# Mutating a helical minibinder against a bacterial DUF2442 protein

The target is a bacterial DUF2442 domain-containing protein, possibly a single domain of it. Every structure and binding outcome here comes from prediction, and nothing has been measured.

Target sequence: MNHAPQIRKAEITGPFQTTIEWSTGETFVTDLRSTIGPKREGDPFVALHDPAIFAQAQSDDWGDGLSWPGGLDLGADLLYSLGRQQAGLPTREDFAAWMERNQLSLSLAAQAIGMTRRMIAYYKSGARPIPKTVWLACIGYESLQHEAA

Starting binder: MNLEKVEEFLRSLFSEHMKISSNIDEEERERIYRKVLGLYKKYFGSLSAEEFTKEKLSELRKKIEKEGEMMAYEIQVVFRALKPLKKFVRENLS

This is the structural model for those sequences.
Amino acid sequence: MNHAPQIRKAEITGPFQTTIEWSTGETFVTDLRSTIGPKREGDPFVALHDPAIFAQAQSDDWGDGLSWPGGLDLGADLLYSLGRQQAGLPTREDFAAWMERNQLSLSLAAQAIGMTRRMIAYYKSGARPIPKTVWLACIGYESLQHEAA
Amino acid sequence: MNLEKVEEFLRSLFSEHMKISSNIDEEERERIYRKVLGLYKKYFGSLSAEEFTKEKLSELRKKIEKEGEMMAYEIQVVFRALKPLKKFVRENLS
């Protein structure tokens, strides 16, 4: 019984910056500027350019996201992937994309990198963070496929 | 009708006020919308606003996680939508 990473603790630590402790035991300093975007008329997320409003972020009871006044919401799935990406670590989306571009089923991906089908399913679903060693194996698989083509 | 208003609220929620992971395409967003609506119809559509509670949402989430039929990230998004839907129902459809 595994579920995606949940927010354990979230702090606003600078302009567009959060520091989030995750249920995985990871802590990421994450810049949200790219997600929030530039100041554009009619974009409700423009409000988050105001530090006083940005500082009002609240995590929900289940740790599934951050919310701001005005109904603004960023999901934990997005925040976690962004935190991983900015730390130079693979994301669920990276892993799913790797499987898709190589036309790999769960079983074929398991064979490709020497893991169980269950572990592949966990990585694809977001139930388990992808270890750096696993990601290097995915990259290695592609390198070998490229040479064989 | 109440279901039509729920559908309209959820369409607005998924299009304007919720940022889902940047790699979720339009097809995935549509699939998750349909799961939220389906869960509402099945478990909450006949309940009064007072019976549509945080505790029932928590019980449902545990059940879905145990069944293992939804991807873990999808469960997070689904339940992020059911929470504001509960508020909407209480305020508008009681």

The binder is a 94-residue helical minibinder. The end of its first helix lies against target Phe45, Leu74 and Gly75. Its third and fourth helices meet an acidic target loop carrying Asp61, Trp62 and Asp64. The start of the fourth helix also sits between the target's N-terminus and the region around target Ser125.

## Step 1: His17→Phe

Binder His17, in helix 1, only grazes target Gly71, Leu72 and Asp73. Think of His17→Phe as a large downgrade to predicted binding.

The variant cannot be placed on the target with confidence, so there are no new contacts to read. A purely nonpolar ring may be a poor neighbor for the charge on target Asp73.

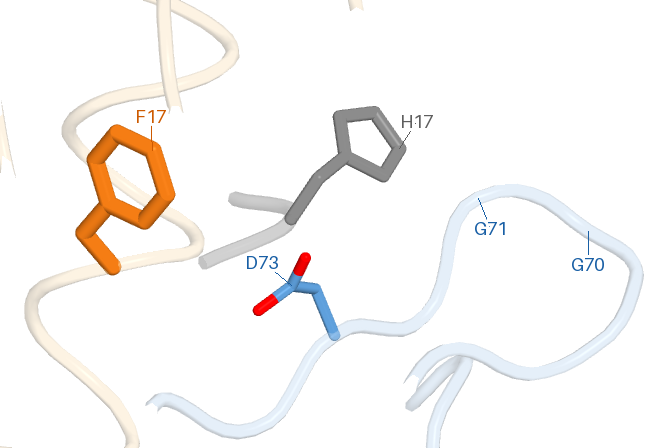
His17→Phe overlaid on the earlier pose near target Gly70, Gly71 and Asp73, with the old side chain gray, the new one orange and target residues blue. In every panel, a dashed line is a polar contact in that particular model; the text goes by what most predictions agree on, which may be fewer bonds.

## Step 2: Tyr73→His

Binder Tyr73, in helix 4, rests against target Arg92 and shares a backbone hydrogen bond with target Ser125. Binding is evaluated for Tyr73→His, which helps in the prediction.

Histidine keeps both contacts and adds target Asp77. Elsewhere, binder His17 hydrogen-bonds to target Asp73 and binder Ile20 meets target Pro44, although binder Arg80 loses its salt bridge to target Asp77. The smaller polar ring may let the interface settle differently. This becomes the best design so far.

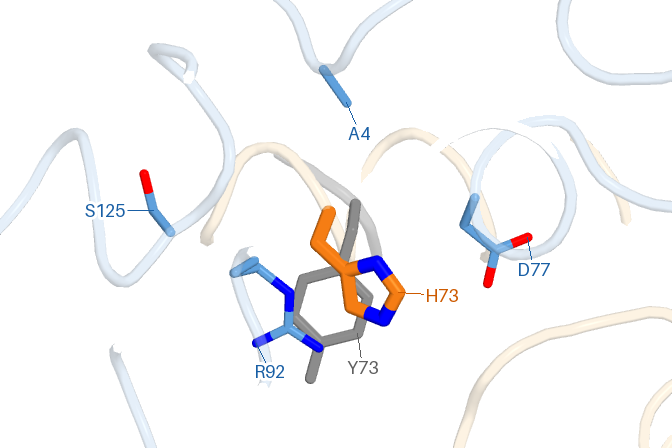
Tyr73→His with target Ala4, Asp77, Arg92 and Ser125.

## Step 3: Arg61→Phe

Binder Arg61, in helix 3, forms a salt bridge with target Asp64. With Arg61→Phe, predicted binding deteriorates sharply relative to the best design so far.

Phenylalanine touches only target Met1, and binder Gln76 also loses its hydrogen bond to target Asp64. Leaving that carboxylate without these partners is the likely cost. Arg61 stays.

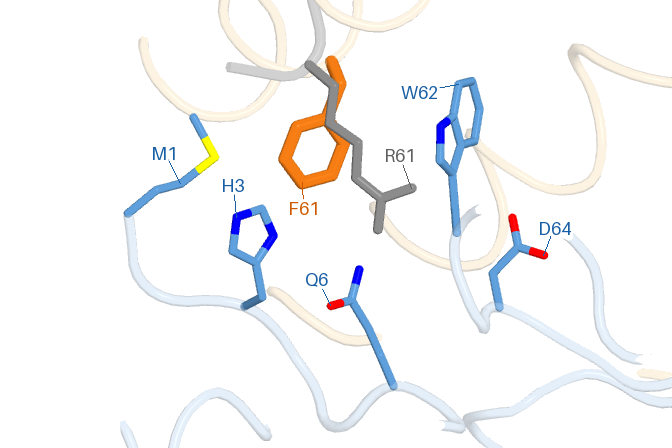
Arg61→Phe with target Met1, His3, Gln6, Trp62 and Asp64.

## Step 4: Lys54→Met, His73→Asn and Val77→Ile

Binder Lys54, in helix 3, pairs with target Asp61. In helix 4, His73 contacts target Asp77, Arg92 and Ser125, while Val77 just brushes target Asp77. Think of these three mutations together as an upgrade to modelled binding.

Met54 trades the salt bridge for contact with target Trp62. Asn73 leaves target Asp77 but keeps the other contacts, and the longer Ile77 now lies against that aspartate. Better packing may explain the gain, though no single mutation can take the credit. All three carry forward.

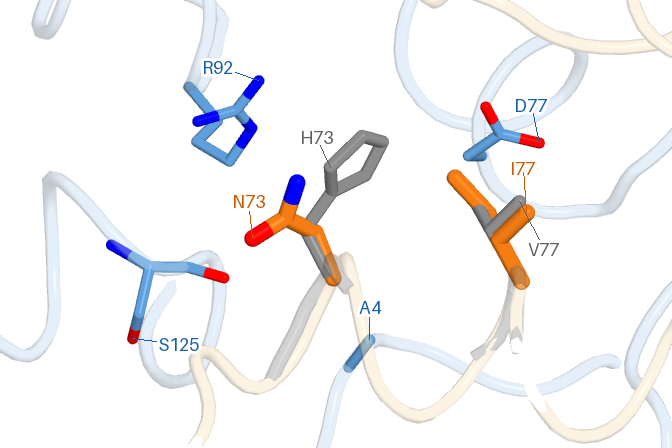
His73→Asn and Val77→Ile with target Ala4, Asp77, Arg92 and Ser125.

## Step 5: Phe79→Leu

Binder Phe79, in helix 4, lies against target Trp62. Evaluated for binding, Phe79→Leu is predicted to hurt a great deal.

Leucine still reaches the tryptophan, but binder Asn23 and Asn73 lose packing against target Asp77 and Ser125, respectively. A broad aromatic face probably supports the indole better than a smaller branched chain. Phe79 stays.

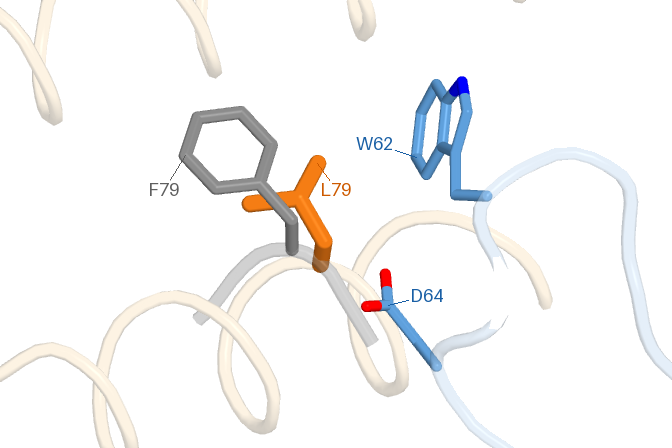
Phe79→Leu with target Trp62 and Asp64.

## Step 6: Leu57→Lys

Binder Leu57, in helix 3, makes only glancing contact with target Trp62. With Leu57→Lys, computed binding falls far below that of the best design so far.

Lysine finds no lasting partner, and distant contacts vanish, including the salt bridge from binder Glu28 to target Arg92. Leu57 may help hold the binder's helices together, a job poorly suited to a charged residue. The mutation is dropped.

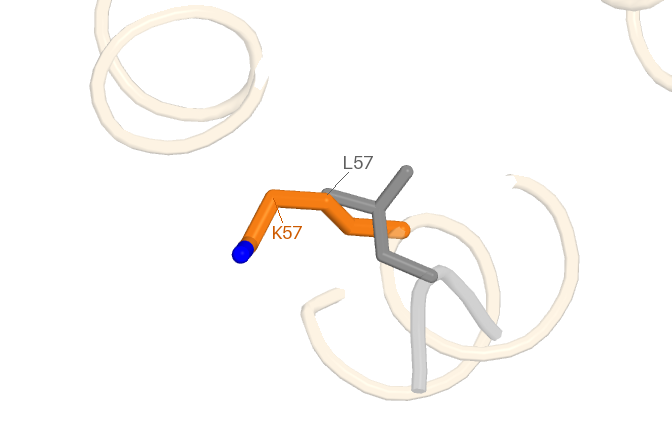
Leu57→Lys with the old binder overlaid on the new pose and no target residue close enough to draw.

## Step 7: Asn23→Phe, Arg61→Met and Arg80→Glu

Binder Asn23, in the loop after helix 1, touches target Leu78 and hydrogen-bonds to target Glu93 and, through its backbone, Asp77. Binder Arg61 contacts target Trp62 and Asp64, and Arg80, in helix 4, pairs with target Asp73. Think of this trio as a severe downgrade to expected binding.

No reliable complex emerges. Each mutation removes a side chain suited to a carboxylate, and Glu80 would add repulsion, but their shares cannot be separated. None is kept.

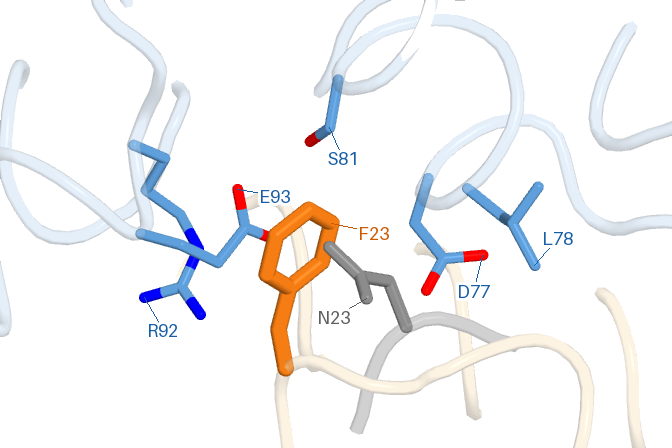
Asn23→Phe overlaid on the earlier pose near target Asp77, Leu78, Ser81, Arg92 and Glu93.

## Step 8: Ser21→Asn, Leu57→Phe and Ile77→Val

Binder Ser21, at the end of helix 1, shares a backbone hydrogen bond with target Gly75. Binder Leu57 skims target Trp62, and Ile77 rests against target Asp77. Binding is evaluated for the set, which hurts in the model.

Asn21 keeps the backbone bond and adds target Asp73 and Leu74, and Phe57 meets target Trp62. Val77 pulls back from target Asp77, and binder Met71 loses target Lys124. The added contacts do not pay off, and no one mutation can be blamed. The set is discarded.

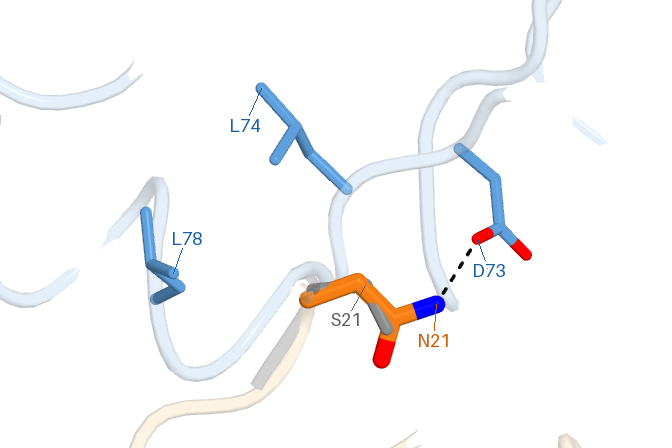
Ser21→Asn with target Asp73, Leu74 and Leu78.

## Step 9: Lys62→Thr

Binder Lys62, in helix 3, has no consistent contact with the target. With Lys62→Thr, predicted binding persists about unchanged.

Threonine makes no lasting contact either, so the position probably faces solvent. The best design so far keeps its lysine.

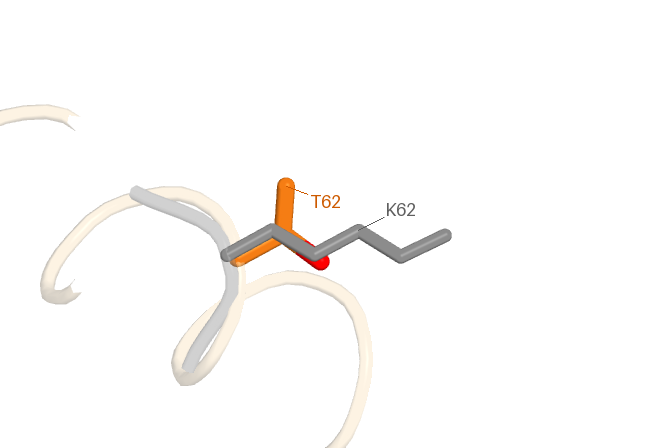
Lys62→Thr, with no target residue near enough to draw.

## Step 10: Lys62→Val

The same binder lysine, clear of the target, now becomes valine. Think of Lys62→Val as roughly neutral for modelled binding.

Valine also stays out of the interface. Binder His17 and Ser21 pick up target Leu72 and Leu74, to no clear benefit. Charge and polarity seem to matter little at position 62, and Lys62 remains.

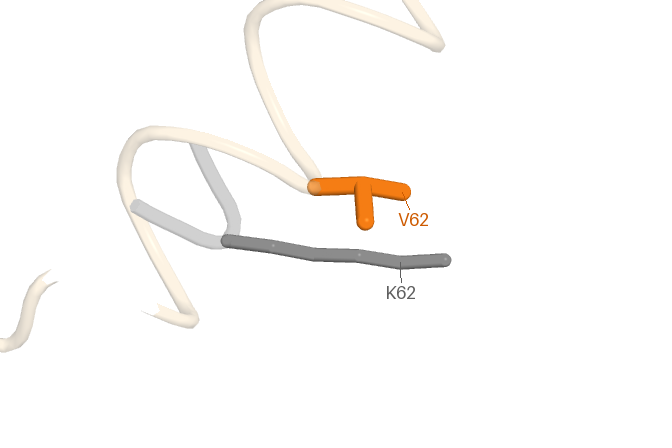
Lys62→Val, with no target residue within drawing range.

## Step 11: Gln76→Phe

Binder Gln76, in helix 4, touches target Ala4 and hydrogen-bonds to target Asp64 and the backbone of Pro5. Evaluated for binding, Gln76→Phe is predicted to hurt badly.

The ring spreads across target Ala4, Pro5, Gln6, Asp64 and Ala76, but it cannot hydrogen-bond. Covering polar groups without satisfying them probably costs more than the wider contact returns. Gln76 stays.

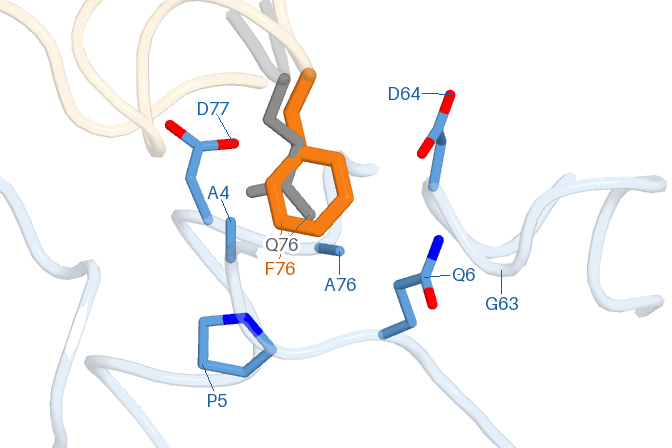
Gln76→Phe with target Ala4, Pro5, Gln6, Asp64 and Ala76.

## Step 12: Asn73→Tyr

Binder Asn73 touches target Arg92 and Ser125, with a backbone hydrogen bond to the serine. With Asn73→Tyr, which restores the starting residue, computed binding improves on the best design so far.

Tyrosine keeps the Arg92 contact and the backbone bond, and binder Ala72 gains its own backbone bond to target Ser125. A ring may suit the arginine's flat guanidinium better than a short amide does. This suggests that step 4 owed its gain to Met54, Ile77 or both. Tyr73 carries forward, though histidine, which beat it earlier, is untested alongside those two.

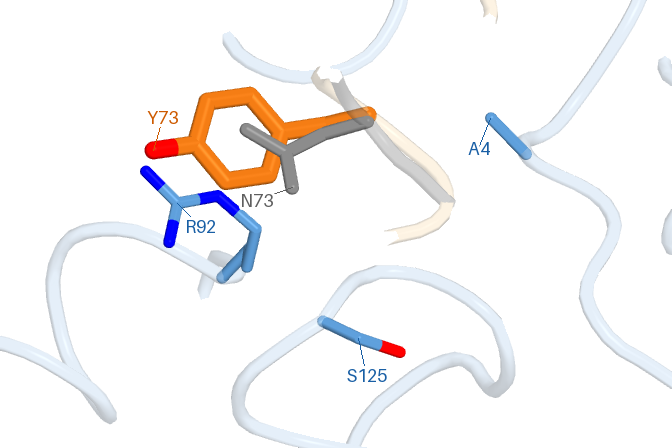
Asn73→Tyr with target Ala4, Arg92 and Ser125.

## Step 13: Tyr73→Leu

Binder Tyr73 again lies against target Arg92, its backbone bonded to target Ser125. Think of Tyr73→Leu as a downgrade to predicted binding.

Leucine contacts target Asp77 and Arg92, but both it and binder Ala72 lose their backbone bonds to Ser125. Histidine, asparagine and tyrosine all kept that bond at position 73, so leucine's shape may nudge the helix out of register. Tyr73 stays.

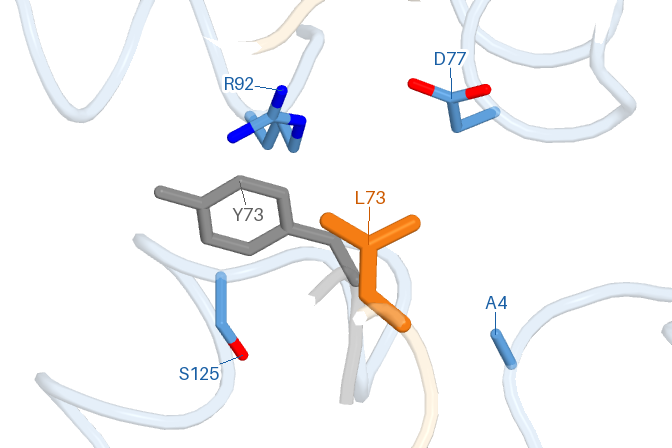
Tyr73→Leu with target Ala4, Asp77, Arg92 and Ser125.

## Step 14: His17→Met, Arg61→Phe and Met71→Leu

Binder His17 hydrogen-bonds to target Asp73, and Arg61 engages target Trp62 and Asp64. Binder Met71, in the loop before helix 4, touches target Lys124 and Ser125. Binding is evaluated for the combination, which hurts greatly in the prediction.

Met17 and Phe61 have no stable partners, and Leu71 retains only Ser125. Binder Ile20 also leaves target Pro44 and Phe45. Arg61→Phe was very costly alone and may be enough to explain this. None of the three is kept.

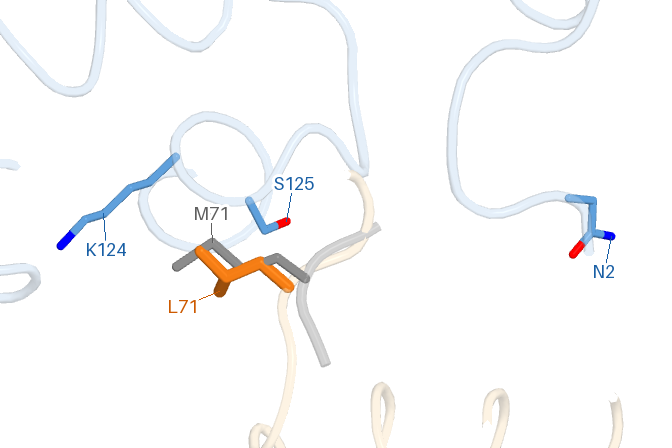
Met71→Leu with target Asn2, Lys124 and Ser125.

## Step 15: Ala72→Val

Binder Ala72, at the start of helix 4, nestles among target Asn2, His3, Ala4, Ser125 and Ala127. Its backbone hydrogen-bonds to Asn2 and Ser125. With Ala72→Val, modelled binding deteriorates relative to the best design so far.

Valine touches most of the same residues, plus target Gly126, but loses both hydrogen bonds. Its extra bulk probably holds the backbone too far from the target. Ala72 stays.

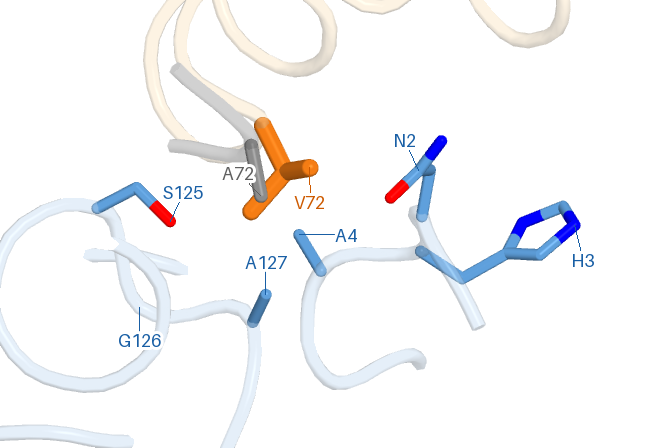
Ala72→Val with target Asn2, His3, Ala4, Ser125, Gly126 and Ala127.

## Step 16: Arg61→Gln

Binder Arg61 leans on target Trp62 while pairing with target Asp64. Think of Arg61→Gln as a major downgrade to expected binding.

The prediction settles on no trustworthy placement. Glutamine is polar but shorter and neutral, so, taken with the phenylalanine result, this suggests the site needs arginine's charge and reach. Arg61 stays.

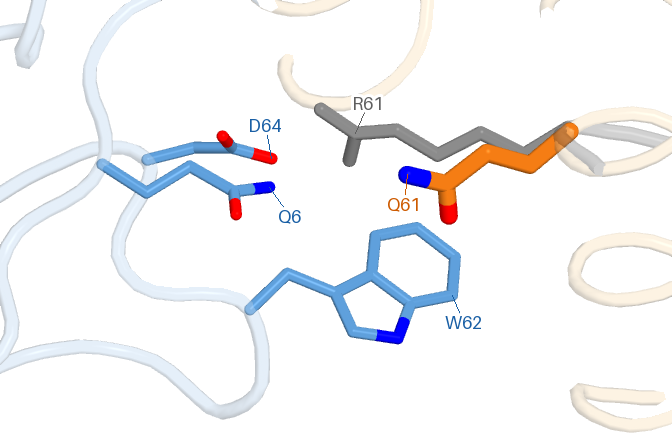
Arg61→Gln overlaid on the earlier pose near target Gln6, Trp62 and Asp64.

## Step 17: Asn23→Lys

Binder Asn23 touches target Leu78 and hydrogen-bonds to target Glu93 and, by its backbone, Asp77. Evaluated for binding, Asn23→Lys is predicted to hurt heavily.

Lysine loses all of these and ends up by target Gly70, while binder Ile20 and Met71 lose target Pro44 and Lys124. Despite the nearby acids, a positive charge is not enough. The site probably needs a compact hydrogen-bonding side chain. Asn23 stays.

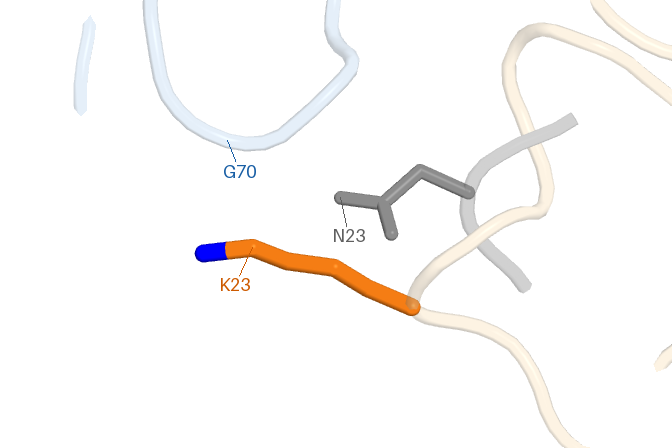
Asn23→Lys near target Gly70, with the old binder overlaid on the new pose.

## The resulting design

The overall best is the design from step 12. It differs from the start only by Lys54→Met and Val77→Ile, yet its predicted binding is far better and its interface is modelled with confidence.

Final binder: MNLEKVEEFLRSLFSEHMKISSNIDEEERERIYRKVLGLYKKYFGSLSAEEFTMEKLSELRKKIEKEGEMMAYEIQIVFRALKPLKKFVRENLS

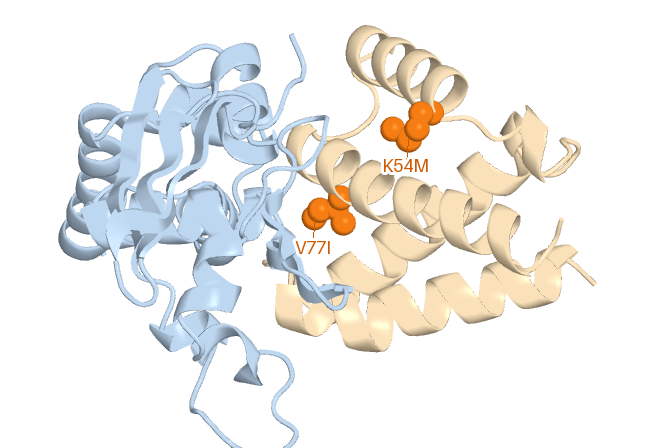
The whole final complex, with the target pale blue, the binder pale orange and the side chains that differ from the start as orange spheres.

## What this target wants

The predictions favor polar partners for the target's acidic residues. Binder Arg61 and Gln76 serve target Asp64, and Asn23 serves target Asp77 and Glu93. Binder His17 bonds to target Asp73, and Arg80, never mutated alone, bridges target Asp73 and Asp77.

Around target Trp62, they favor aromatic Phe79 and a retained Leu57 nearby. Met54 against that tryptophan and Ile77 against target Asp77 appear helpful, though their separate contributions are unresolved. Near target Ser125, they favor a tiny residue at binder position 72 and a tyrosine or histidine ring at 73, leaving the backbone free to hydrogen-bond. Binder position 62 tolerates the changes tried.

The predictions argue against swapping hydrogen-bonding or charged partners for nonpolar rings, adding bulk at binder position 72, and placing lysine at 23 or 57. Touching more of this target is not enough when its polar groups lose their partners.